Substitutions in a minibinder against a bacterial YdeI/OmpD-associated family protein

Target sequence: MTIKYFKTQQAFRTWLEKNHDKKTEIWIGFYKKDSGKTGITPAQAIDEALCFGWIDGVRQAIDELSYTNRYTPRTKKSKWSKINTENVERLIKLGYMTESGLKAIEEAKADGRWDMAYDSPKNAKAPEDFLKALKKKKRAAEFFKTLNKQNIFAIVYRLQNSKKAETRERWINKIIQMLENGEKFH

Starting binder, 65 residues: MSEEKEEIMEELFKIFHALTDEIEKLEDKIEKSKGGALKQIYKKMLDKVEELLDEVIREMVRVMQ

Folding the sequences together gives this model.
């Protein structure tokens, strides 16, 4: 595995301009804040990947001061997060999207992946009606505070996909009872 | 997320949405039922489908880790 470091966002964009349709992967190195070194940030690399129809994936530690992520072209099976759809809209407004990036978006819209975009675990927030019901059950509320982002995502995703008020209420009650028992999806 | 995990998540999302569609259909049938044995069969089917939905969600969490 060969890890490449980019000094700037533009350096990675230039690499994508030449390579996005010729290469199948790149491992990009990132410095942690404590390293004292500067380079492209993950947010900048994700923006450029979106512009060219690429996606970030596997993350690996290099050492205590640096790590790497694998970047690959998006396929018809690549998922879209809600943050990625929002970032694409911003990048289109700024004029940075390329034709290959737009093609990946058109494919995702055509097969439903765009409409099925999920919240990332980092940004999933419990809905207000769930939080109101949760406050009435002290043990469940305390256990909920201990949940990691993946388990919060599981709760949010299930509730977001209830179509009827009765279904949503039944799922809220079931989840609160699960939390009262100190249980979680994983 | 690796390409393999992304493929698994895509299948899990498809299954999740298929199960929620079935839940909605069963809820309609229960509401429209006049009662008796048929309504109880629909309720048992709903319980089973929701058990499967729980399993799908648990697998989503496992794959995302």
């Amino acid at each position: 595995m060969t890890i490449k470091y980019f000094k700037t966002q533009q350096a990675f964009r230039t690499w994508l301009e030449k390579n996005h349709d010729k290469k199948t992967e790149i491992w990009i190195g990132f410095y942690k804040k404590d390293s004292g070194k500067t380079g492209i940030t993950p947010a900048q690399a994700i923006d450029e990947a979106l512009c060219f129809g690429w996606i970030d994936g596997v993350r690996q530690a290099i050492d205590e001061l640096s790590y790497t992520n694998r970047y690959t072209p998006r396929t018809k099976k690549s998922k879209w997060s809600k943050i990625n759809t929002e970032n694409v809209e911003r990048l289109i407004k700024l004029g940075y999207m390329t034709e290959s990036g737009l093609k990946a978006i058109e494919e995702a819209k055509a097969d439903g992946r765009w409409d099925m975009a999920y919240d990332s675990p980092k940004n999933a927030k419990a809905p207000e009606d769930f939080l109101k019901a949760l406050k009435k059950k002290k043990r469940a509320a305390e256990f909920f505070k201990t949940l990691n982002k993946q388990n919060i995502f599981a709760i949010v995703y299930r509730l977001q996909n209830s179509k009827k008020a009765e279904t949503r209420e039944r799922w809220i009650n079931k989840i609160i009872q699960m939390l009262e028992n100190g249980e979680k999806f994983h | 997320m690796s390409e393999e995990k992304e493929e698994i998540m895509e299948e899990l999302f498809k299954i999740f949405h298929a199960l929620t569609d079935e839940i909605e259909k069963l809820e309609d049938k229960i509401e429209k039922s006049k009662g008796g044995a048929l309504k109880q069969i629909y309720k048992k089917m709903l319980d089973k489908v929701e058990e499967l939905l729980d399993e799908v969600i648990r697998e989503m969490v496992r794959v995302m880790q």

All structures here are computed, and each reported effect is a prediction from the modelled interface rather than a measurement.

Design 1. With S2N/L53F, the binder is predicted to hold the target far more weakly. Binder S2 is a loop residue with no lasting contact, while L53, on helix 2, rests against target R158 and W171. The variant has no reliable bound structure. A phenyl ring may crowd the leucine's site, but the two substitutions cannot be separated. The starting sequence remains the incumbent.

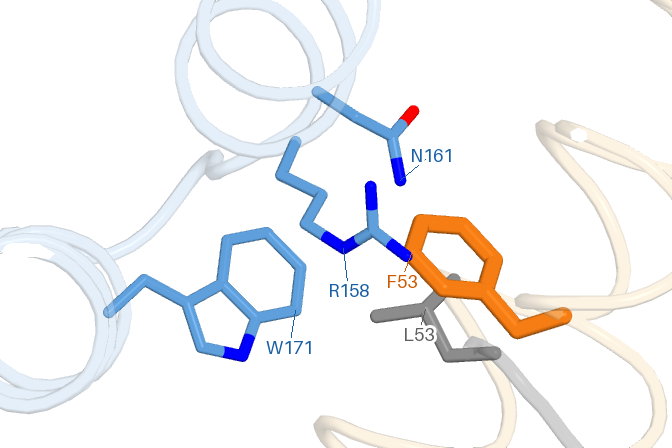
L53F beside target R158, N161 and W171, with the old side chain gray, the new one orange and target residues blue. Dashes in these pictures mark polar contacts in a single prediction; only those that persist from model to model count as bonds in the text.

Design 2. For E50S, predicted binding deteriorates sharply. The glutamate, on binder helix 2, forms a salt bridge with target R170 and a hydrogen bond to W171. Serine is short and uncharged, so it probably cannot replace these, and the complex is no longer modelled with confidence. E50 stays.

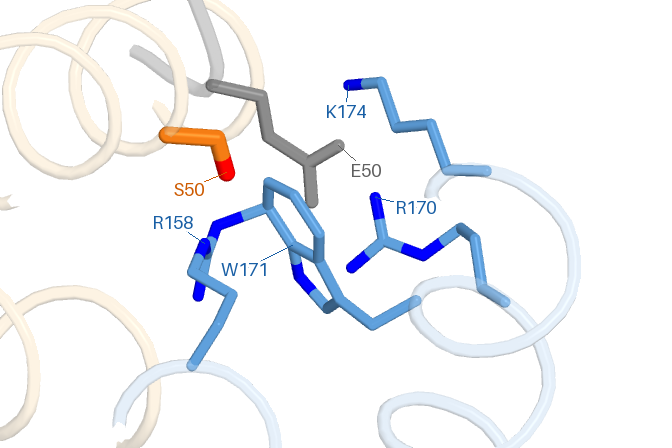
E50S with target R158, R170, W171 and K174.

Design 3. E7P/E50W hurts computed binding badly, leaving no dependable binding mode. Binder E7 has no consistent target contact, but proline there could disrupt helix 1. Tryptophan at 50 puts a bulky neutral ring where an acid paired with target R170. Either could be responsible, and neither is kept.

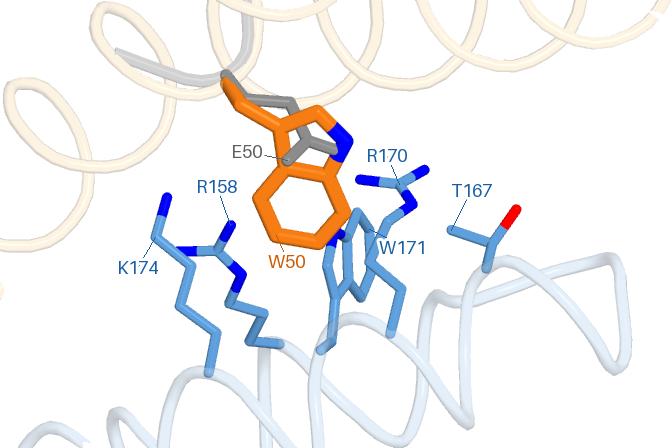
E50W, superimposed on the earlier design's pose, with target R158, T167, R170, W171 and K174.

Design 4. The prediction for F16L is weaker binding than the incumbent's. Binder F16, on helix 1, lies across target Y157, R158 and N161, whereas leucine reaches only N161. The binder repositions, picking up contacts around target R113, D115 and M116 but losing the hydrogen bonds from its H17 to Y157 and its E50 to W171. The broad ring seems to help seat the helix, and it stays.

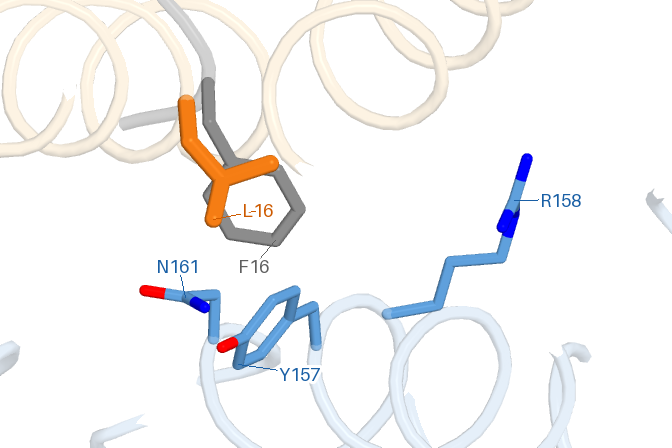
F16L with target Y157, R158 and N161.

Design 5. Should E50L be adopted, the expected grip on the target is much weaker, and the binder cannot be placed reliably. Leucine is closer to glutamate in size than serine is, yet it can neither pair with target R170 nor accept a hydrogen bond from W171. Hydrophobic bulk appears to be no replacement for the carboxylate, so the incumbent stands.

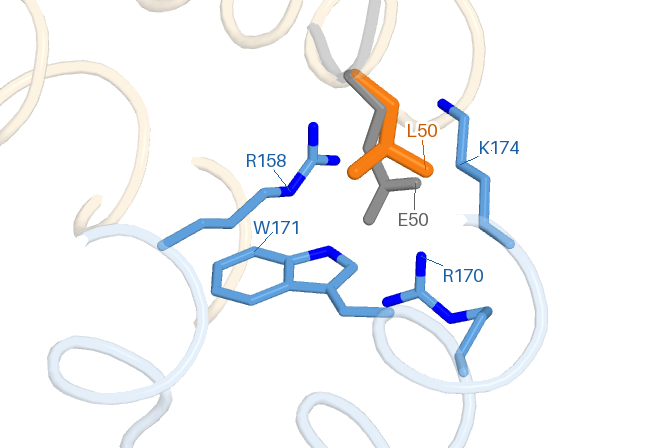
E50L, overlaid on the earlier design's pose, with target R158, R170, W171 and K174.

Design 6. For E10D/R58F/R62G, modelled binding falls off steeply, with no trustworthy complex. In the incumbent, E10 pairs with target K79, R58 lies against F185 and hydrogen bonds to the backbone of K184 and F185, and R62 touches H186. Phenylalanine's side chain cannot make those hydrogen bonds, and glycine removes a side chain while loosening the helix. The blame cannot be apportioned, and the set is dropped.

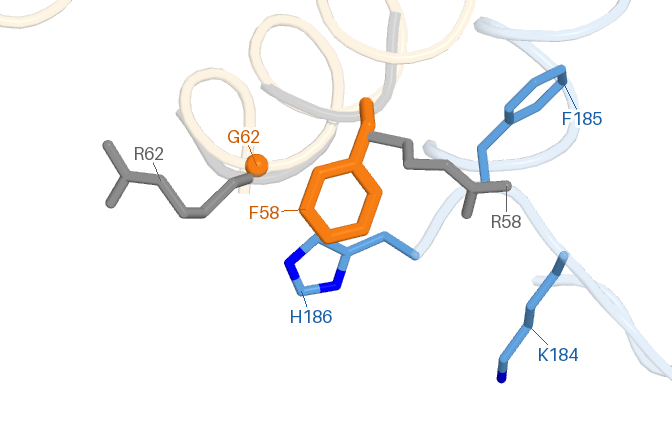
R58F and R62G, placed on the earlier design's pose, with target K184, F185 and H186.

Design 7. S2T/E6K helps predicted binding. Binder position 2 stays clear of the target, and position 6 goes from grazing target K79 to placing a positive charge near it, so the direct contacts do not explain the gain. Elsewhere on helix 1, M9, E10 and F13 pick up target M116, G112 and D115 respectively, which may contribute. This pair becomes the incumbent.

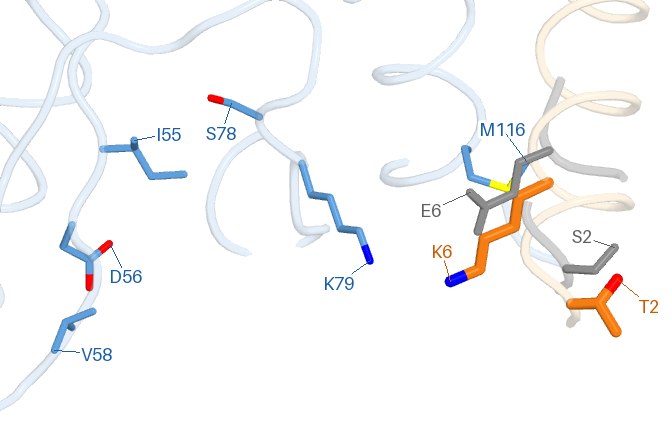
E6K and S2T with target I55, D56, V58, S78, K79 and M116.

Design 8. The computed call for E50D is binding about level with the incumbent. Aspartate gives up the contacts with target W171, hydrogen bond included, but keeps the R170 salt bridge and adds one to R158. Set beside serine and leucine, this suggests that negative charge matters more here than length. The incumbent keeps E50.

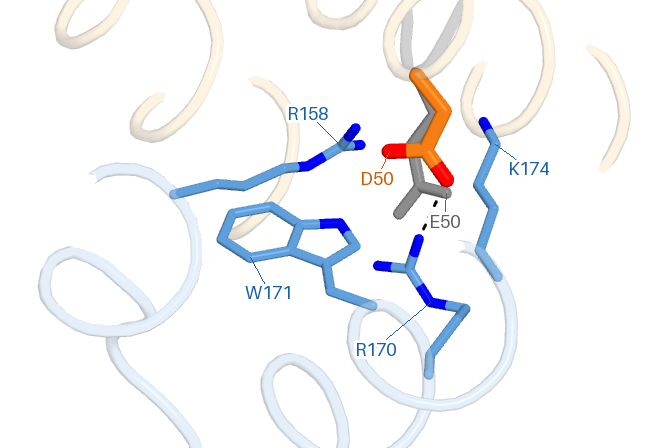
E50D with target R158, R170, W171 and K174.

Design 9. With E10D/K14R/D28L, the target is expected to be held far less tightly. All three positions, on binder helix 1, disengage: 10 from target G112, 14 from A110 and D111, and 28 from its salt bridge with K164. Leucine cannot replace that ion pair, but the two conservative substitutions may cost something too. None is carried forward.

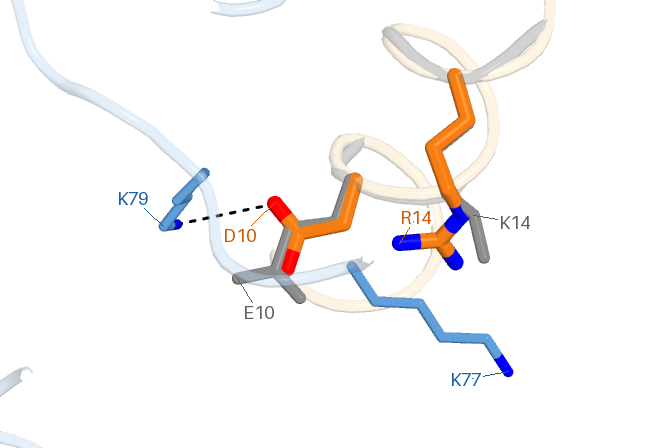
E10D and K14R, with the old binder laid onto the new pose, beside target K77 and K79.

Design 10. For M9Y/L53F, predicted binding deteriorates greatly. Binder F53 still meets target R158 and W171, but position 9 trades M116 for I83, and the binder reseats with K6 and E10 also against I83. Both designs containing F53 fare poorly, which casts suspicion on it, although it is never tested alone. The incumbent is unchanged.

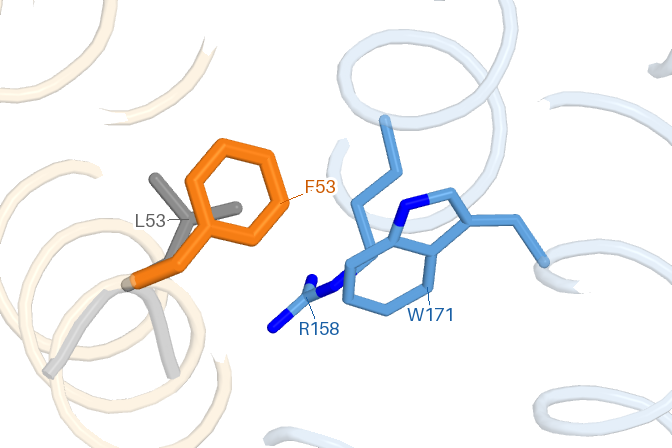
L53F with target R158 and W171, the old binder superimposed on the new pose.

Design 11. V61S hurts modelled binding. Near the end of binder helix 2, valine nestles among target Q150, N151 and H186. Serine touches F153 instead, and the binder moves, with its E24 gaining backbone hydrogen bonds to target K163 and K164. These apparently do not make up for a branched, nonpolar side chain filling the original site, so V61 stays.

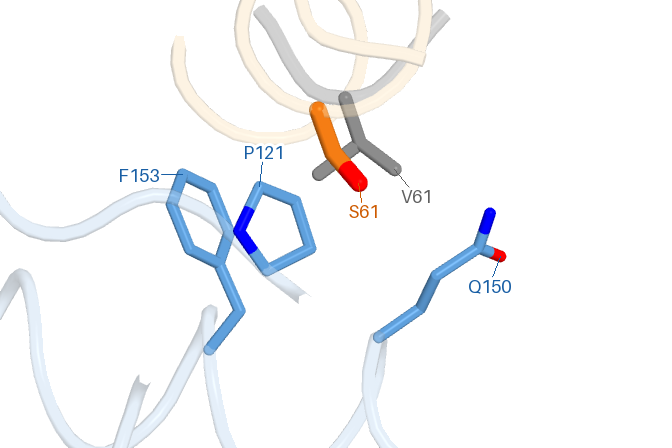
V61S with target P121, Q150 and F153, the old binder overlaid on the new pose.

Design 12. F16L/E24K/R58H is predicted to bind far more weakly, and no credible complex emerges. F16L already does harm in design 4. In addition, E24K turns the binder's salt-bridge partner for target K163 into a like charge, and histidine at 58 may be too short to reach the K184 backbone. Their shares are unknown, and all are discarded.

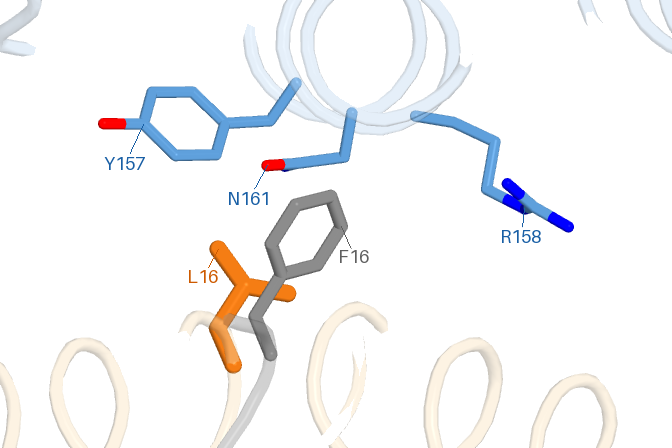
F16L shown with target Y157, R158 and N161.

Design 13. Should E27Q be adopted, the predicted hold on the target is much looser. Binder E27, on helix 1, hydrogen bonds to target T167 and forms a salt bridge with R170. Glutamine keeps the shape and can still hydrogen bond, yet the binding mode becomes uncertain. The charge is therefore the likely requirement, and E27 is retained.

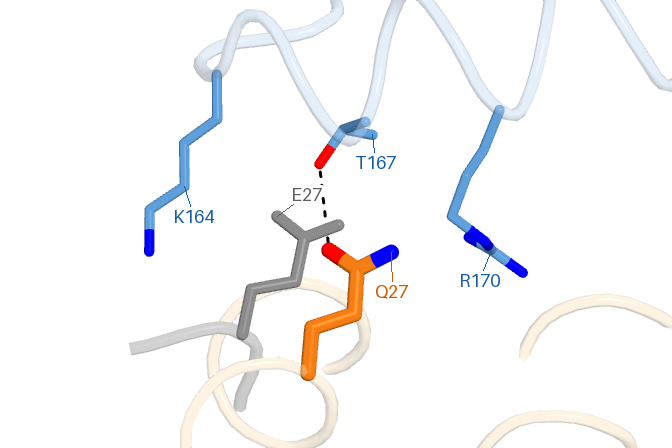
E27Q with target K164, T167 and R170.

Design 14. For T20D, computed binding improves. Threonine, midway along binder helix 1, only brushes target N161, K163 and W171, while aspartate forms a salt bridge with R158. Binder D54 loses its own bridge to that arginine, so R158 effectively changes partners, and binder I57 gains contact with W171. Position 20 may be the better place from which to meet this charge. D20 joins the incumbent.

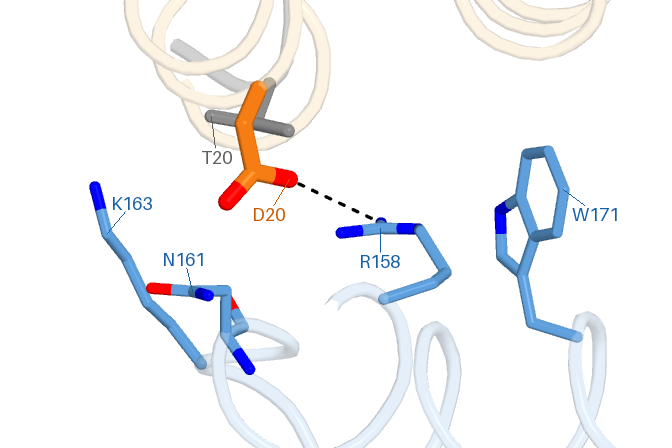
T20D with target R158, N161, K163 and W171.

Design 15. F13Y/E50D/I57L helps predicted binding. Binder Y13 keeps the aromatic contacts with target F153 and Y157 but leaves D115 and M116. D50 retains the R170 salt bridge and touches W171 without the hydrogen bond. L57 adds A154 to isoleucine's partners R158, W171 and F185, and binder K14 newly pairs with target D56. E50D alone is about neutral in design 8, which hints at the other two, but neither is isolated. All three enter the incumbent.

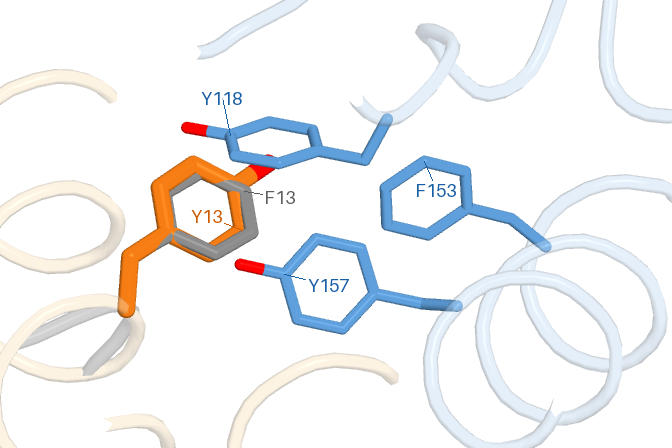
F13Y with target Y118, F153 and Y157, the old binder laid onto the new pose.

Design 16. The prediction for D21S/L57V/Q65N is a large loss of binding. Binder S21 gives up salt bridges to target K79 and K163. The shorter V57 keeps A154 and F185 but no longer reaches R158 or W171, and the terminal N65 loses a hydrogen bond to H186. Every substitution removes something, so no single cause stands out, and the incumbent holds.

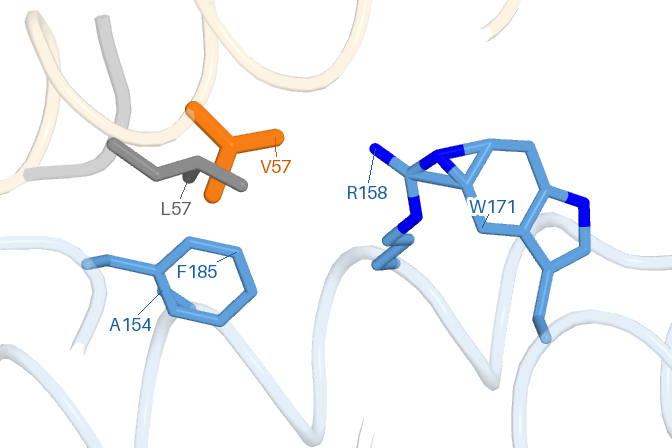
L57V with target A154, R158, W171 and F185.

Design 17. With D50A, the target is expected to be held far more weakly. Alanine loses the salt bridge to target R170 and only skims R158 and W171. The effect spreads, as binder D20 and F16 both lose hold of R158. The acid at 50 thus seems to help position its neighbours across the interface, and D50 stays.

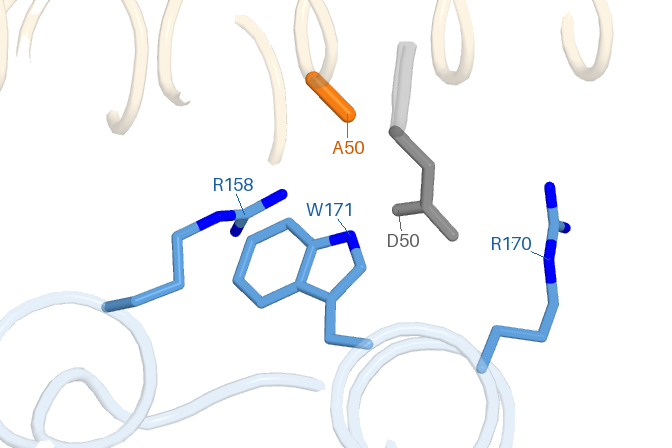
D50A with target R158, R170 and W171.

Design 18. For F16D/E24V/Q65S, modelled binding deteriorates. Binder D16 stays against target Y157 and forms a salt bridge with R158, but loses N161. V24 touches K163 without pairing with its charge, and S65 gives up hydrogen bonds to N148 and H186. The new ion pair does not appear to offset the combined losses, and the set is not kept.

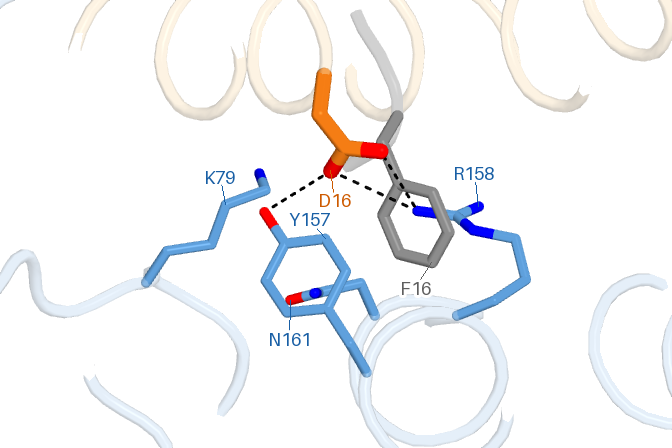
F16D with target K79, Y157, R158 and N161.

The best design overall is design 15, which carries S2T/E6K/F13Y/T20D/E50D/I57L. It is predicted to bind far better than the starting sequence, with a confidently modelled interface.

Final binder: MTEEKKEIMEELYKIFHALDDEIEKLEDKIEKSKGGALKQIYKKMLDKVDELLDEVLREMVRVMQ

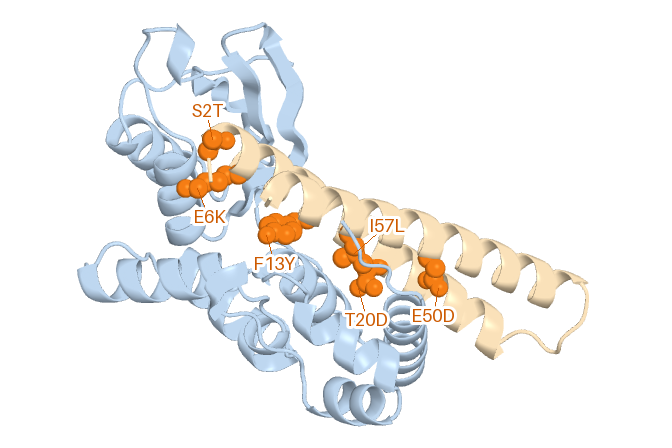
The final complex, with the target pale blue, the binder pale orange and side chains that differ from the start as orange spheres.

Against this target, the predictions favor acids facing the basic stretch from R158 to R170. The clearest cases are binder positions 27 and 50, both paired with target R170: glutamate at 27, and either glutamate or aspartate at 50. Aspartate at 20, paired with target R158, is also favored. Binder D21, E24 and D28 meet target K163 and K164, though their support comes only from combined substitutions.

The predictions also favor well-fitted nonpolar side chains alongside these charges. That means phenylalanine at 16 over target Y157, R158 and N161, and valine at 61 among Q150, N151 and H186. With less direct evidence, they favor an aromatic ring at 13 beside target F153 and Y157, leucines at 53 and 57 against R158 and W171, and arginine at 58 reaching the backbone of K184 and F185.

The main things to avoid are removing the charge at binder positions 27 or 50, even with a similarly shaped side chain, and shrinking 16 or 61. A ring at 53 and valine at 57 also look risky, although each appears only alongside other substitutions.